User: The target is the ribosomal processing cysteine protease Prp from Synergistota: MTEIRSFRRKGNICGLNVSGHTGYAEHGADIVCAAISTLVQTLETGLTEIIRIERVKSRIDEDRGSMSLFWDGPDDLRVRTLVDTVIEVLKSVEKSYPSYVKFMEVEVDENDQSSTVRS

The starting design is a 71-residue minibinder: SRRERGRRLFEEVIRFAKKAGAEPLAHFLEAMYYFFFEFDRYDAFLETLPPDEREQYGRLGERWREAFYDN

How does it sit on Prp?

Reply: Binder helices 1, 2 and 4 lie against a largely helical surface. Helix 1 follows the target from I31 to E49, helix 4 mainly covers target L77 to S92, and helix 2 reaches both stretches. All structures and binding outcomes here are computed rather than measured.

User: What happens to binding with G6->L in the binder?

Reply: It likely goes up sharply. G6, in helix 1, has no consistent contact, whereas leucine rests against target Q41, T42 and T45, plausibly filling a gap. Binder R2 also gains contact with target T45, and binder F36 with target T45 and G46. This variant becomes the parent sequence, the basis for further replacements.

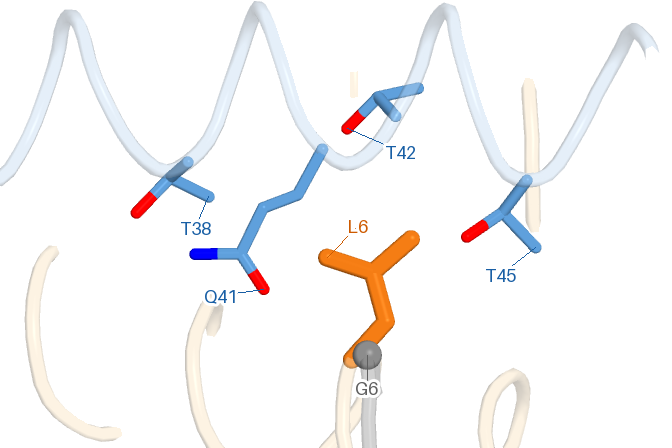
G6->L beside target Q41, T42 and T45, with the old residue gray, the new one orange and target residues blue. Each close-up shows one of several predicted models, with close polar atoms joined by dashes; the discussion ignores those that don't recur across predictions.

User: Quick check on R63->D: gain, loss, or wash?

Reply: A large predicted loss. In helix 4, R63 forms a salt bridge with target D84. Aspartate only grazes target T81, and its negative charge may be repelled by D84. The parent sequence keeps R63.

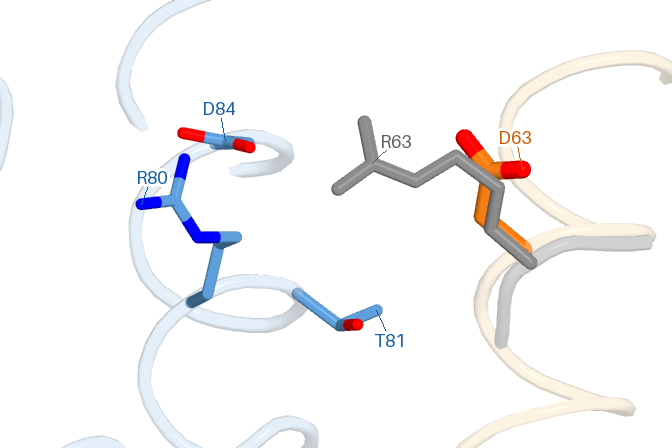
R63->D beside target R80, T81 and D84.

User: Does the variant with R2->M and L29->I bind less well than the parent sequence?

Reply: Yes, far less well in the predictions, so neither is kept. In helix 1, methionine retains R2's contacts with target T45 and E49 but loses the hydrogen bond to T48 and salt bridge to E49. In helix 2, isoleucine touches target A35 and L39, as leucine does. Lost polar bonds, altered branching or both could be responsible.

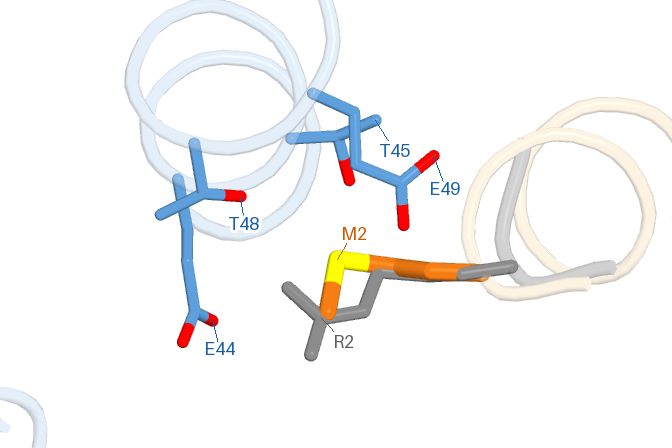
R2->M beside target E44, T45, T48 and E49.

User: Is F10->I with L29->R likely to strengthen binding?

Reply: No, it probably weakens it greatly, and both are dropped. In the parent sequence, F10 in helix 1 meets target T38 and T42, while L29 meets target A35 and L39. The variant cannot be placed reliably, so its contacts are unknown. Burying a charge and shrinking an aromatic side chain are both plausible costs.

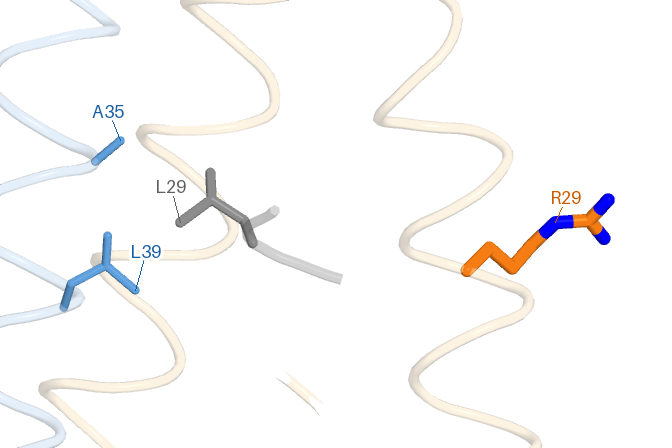
L29->R, overlaid on the parent sequence's pose, beside target A35 and L39.

User: What happens to binding in the F36->M variant?

Reply: It likely stays put. F36, in helix 2, covers target T42, T45, G46 and I50. Methionine keeps T42 and I50, while binder L29 loses target L39. A flexible hydrophobic side chain seems adequate here, but F36 stays.

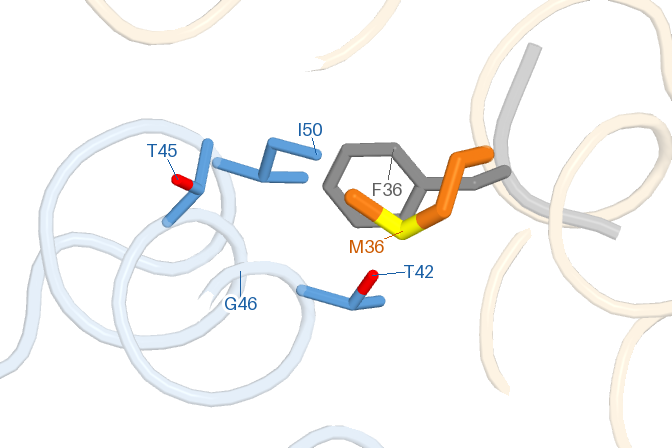
F36->M beside target T42, T45, G46 and I50.

User: W64->T with F68->D: gain, loss, or wash?

Reply: A large predicted loss, so neither carries forward. In helix 4, W64 lies against target T81, L82 and T85, and F68 against target I51, R78 and T81. No dependable arrangement emerges for the variant. Small polar side chains probably cannot cover this partly hydrophobic surface, though each replacement's share is unknown.

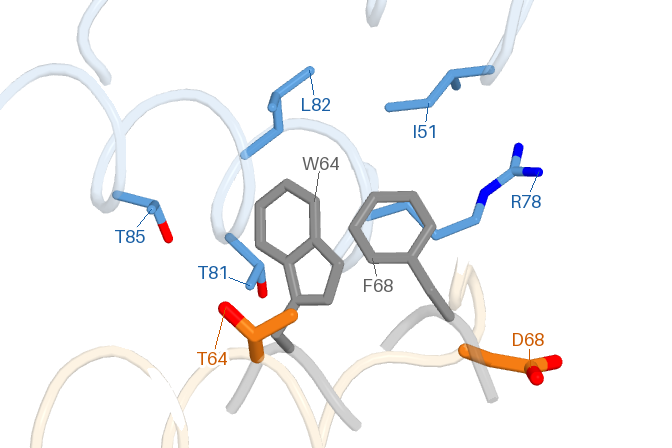
W64->T and F68->D beside target I51, R78, T81, L82 and T85.

User: Does the Y57->W variant bind less well than the parent sequence?

Reply: No, it is predicted to bind about as well. Y57, in helix 4, only brushes target V89. The larger tryptophan settles against it without evident benefit, so tyrosine stays.

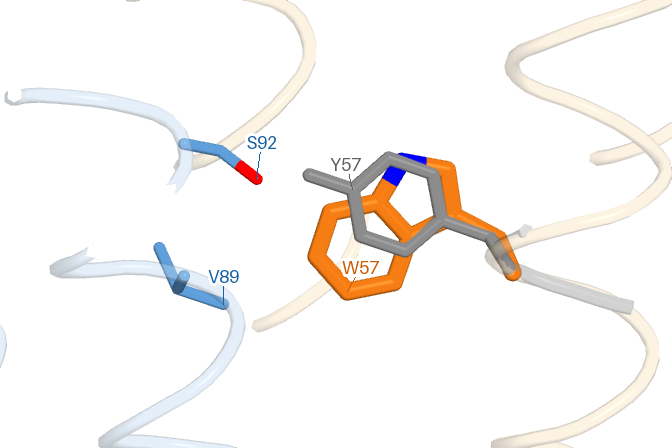
Y57->W beside target V89 and S92.

User: Is R63->S likely to strengthen binding?

Reply: No, it probably weakens it, and R63 remains. Serine gives up the salt bridge to target D84 and scarcely reaches target T81. The penalty is smaller than with aspartate, consistent with a negative charge adding a cost of its own.

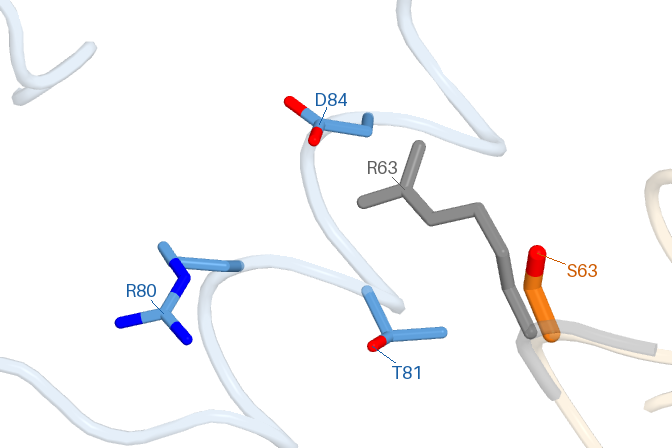
R63->S beside target R80, T81 and D84.

User: What happens to binding with L25->M?

Reply: It likely goes down. L25, in helix 2, nestles among target I31, V32, A35, V93 and Y97. Methionine loses I31, while binder L29 and W64 lose target L39 and T85, respectively. Branched leucine may fit this hydrophobic pocket better, and it stays.

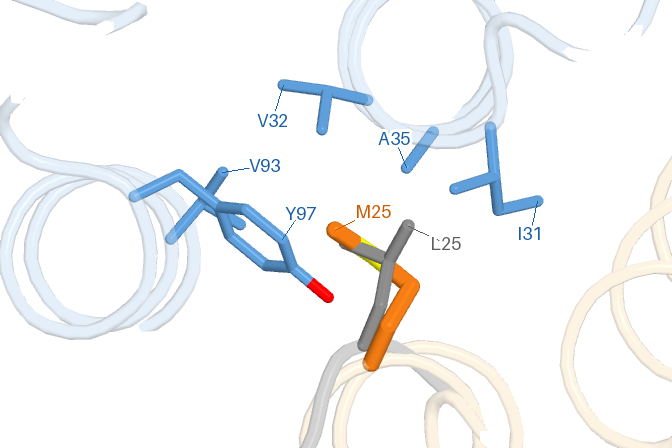
L25->M beside target I31, V32, A35, V93 and Y97.

User: Quick check on F16->A with F28->A: gain, loss, or wash?

Reply: A predicted gain. F16, in helix 1, contacts target I31, and F28, in helix 2, contacts target V89, S92, V93 and S96. The alanines only skim I31, V89 and V93, so the contacts do not explain the improvement. Less crowding or alanine's preference for helices might contribute, but neither replacement can be credited alone. Both join L6 in the parent sequence.

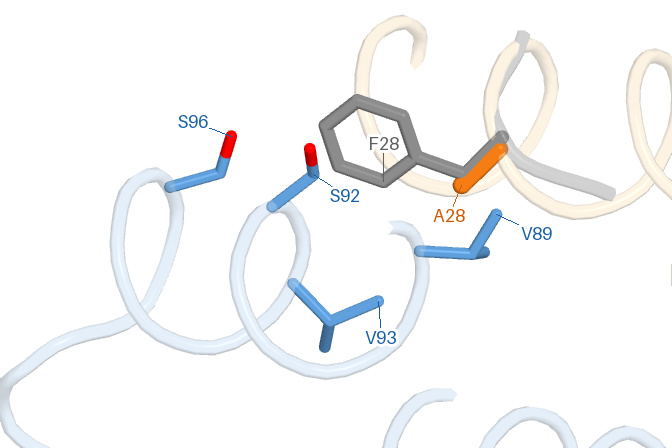
F28->A beside target V89, S92, V93 and S96.

User: Does the L6->Y variant bind less well than this parent sequence?

Reply: Yes, weaker binding is expected. Tyrosine keeps target Q41 and T45 but loses T42. Binder R2 loses target T45 and its hydrogen bond to T48, and binder M32 loses target T42. Binder A17, M32 and F36 gain target I31, V89 and L82, respectively, suggesting that the bulky ring shifts the fit. L6 stays.

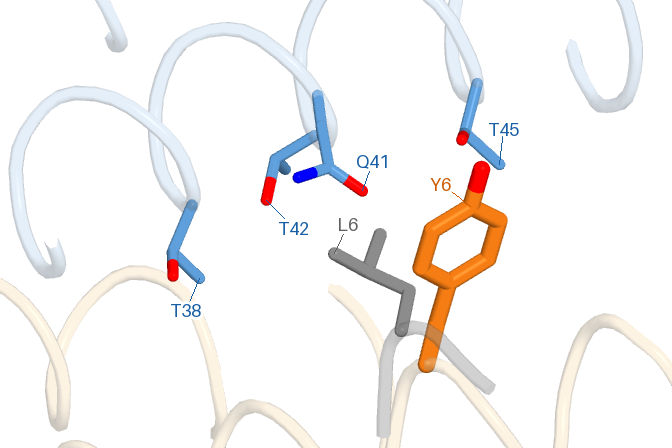
L6->Y beside target Q41, T42 and T45.

User: Is R63->A likely to strengthen binding?

Reply: No, it is probably neutral, and R63 stays. Alanine loses the salt bridge to target D84 and hardly touches target T81, so that bridge appears dispensable here. The contacts do not explain why serine fares worse. Alanine suits helices better, but the parent sequence also differs between those comparisons.

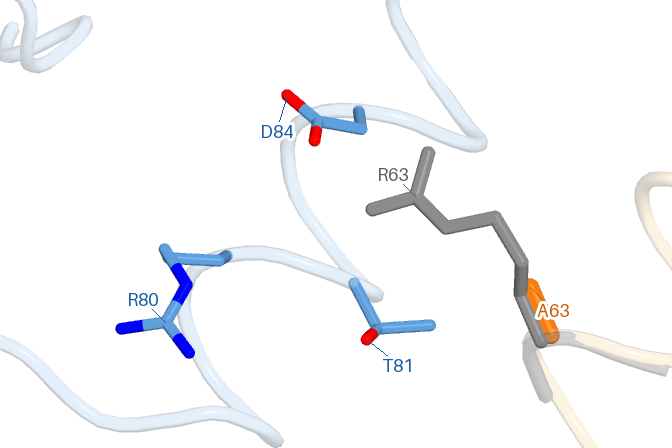
R63->A beside target R80, T81 and D84.

User: What happens to binding with R2->E?

Reply: It likely stays put. Here R2 forms a salt bridge with target E44, hydrogen-bonds to T48 and leans on T45 and E49. Glutamate only grazes T45 and E49, while binder R5 gains a hydrogen bond to target Q41, perhaps compensating. R2 is kept, but its lost bonds alone seem insufficient to explain the result for R2->M with L29->I.

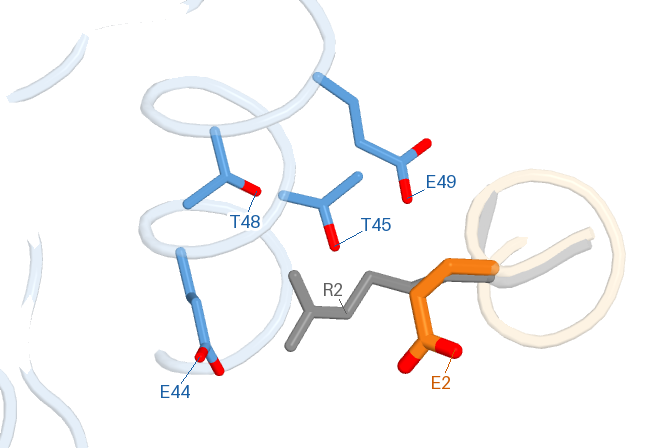
R2->E beside target E44, T45, T48 and E49.

User: V13->R with A28->Q: gain, loss, or wash?

Reply: A predicted wash. V13, in helix 1, touches target A34 and A35. Arginine keeps A34, hydrogen-bonding to its backbone and to target T38. Glutamine reaches further than A28, contacting target S92 and V93 and hydrogen-bonding to the S92 backbone and S96. Binder L29 loses target T38. The new bonds may only repay the cost of shedding water, or the replacements may offset each other. Neither is kept.

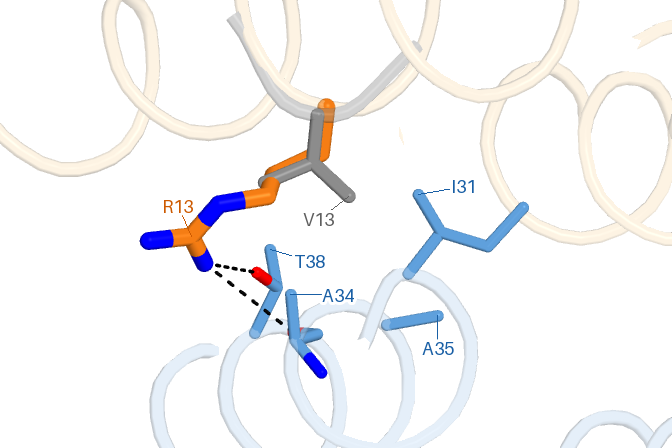
V13->R beside target A34, A35 and T38.

User: Does the F35->L variant bind less well than the parent sequence?

Reply: No, it is predicted to bind better. F35, in helix 2, rests on target T85, which leucine scarcely reaches. Binder L60 now meets T85, while binder M32 loses target V86. The smaller side chain may let helix 4 settle more comfortably. L35 enters the parent sequence.

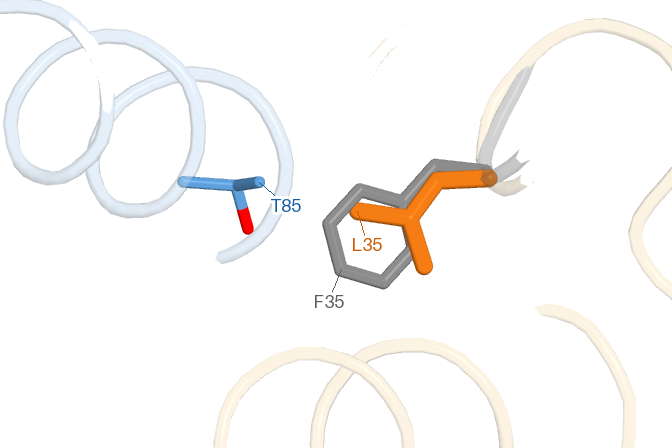
F35->L beside target T85.

User: Is V13->A likely to strengthen binding?

Reply: No, it is probably neutral. Alanine gives up valine's contacts with target A34 and A35 and only brushes target T38, with which binder L9 and L29 lose contact. Position 13 appears tolerant, and valine stays.

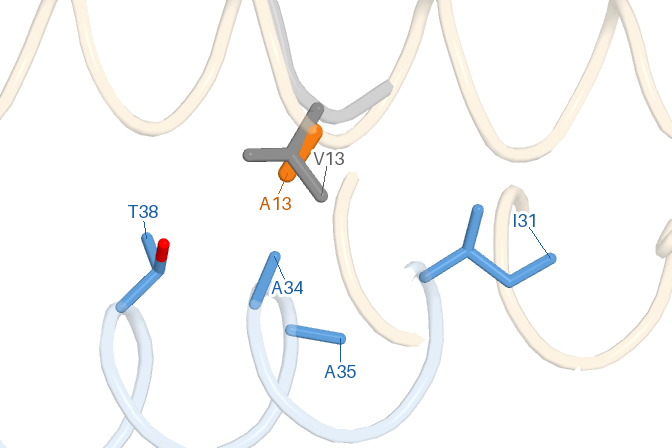
V13->A beside target A34, A35 and T38.

User: Which design comes out best overall?

Reply: The variant carrying G6->L, F16->A, F28->A and F35->L is predicted to bind far better than the start, with a confidently modelled interface.

Its sequence is: SRRERLRRLFEEVIRAAKKAGAEPLAHALEAMYYLFFEFDRYDAFLETLPPDEREQYGRLGERWREAFYDN

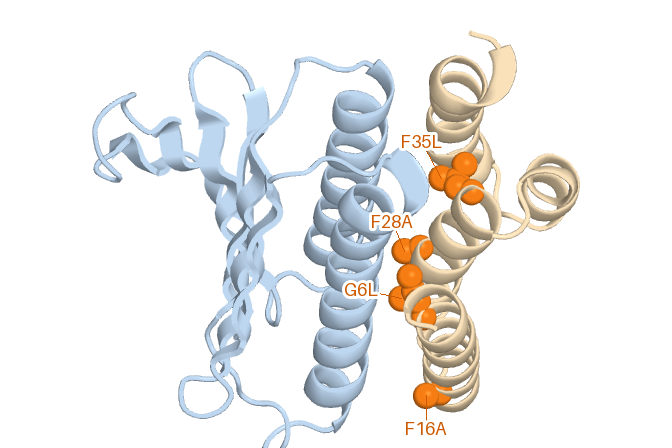
The whole final complex, with the target pale blue, the binder pale orange and side chains that differ from the start as orange spheres.

User: What does this target want from a binder?

Reply: The predictions favor hydrophobic side chains sized to fit its helices. Leucine suits binder position 6, against target Q41, T42 and T45, and position 25, in the pocket around target I31 and V93. Binder F10, L29, W64 and F68 also appear to carry the interface, though the evidence comes from paired replacements. Position 36 accepts phenylalanine or methionine.

More bulk is not always favored: leucine beats phenylalanine at binder position 35, as do alanines at 16 and 28 together. Positions 2, 13 and 57 allow some variation, and 63 accepts arginine or alanine.

The predictions argue against glycine or tyrosine at binder position 6, methionine at 25, and serine or especially aspartate at 63, near target D84. They also strongly disfavor R2->M with L29->I, F10->I with L29->R, and W64->T with F68->D.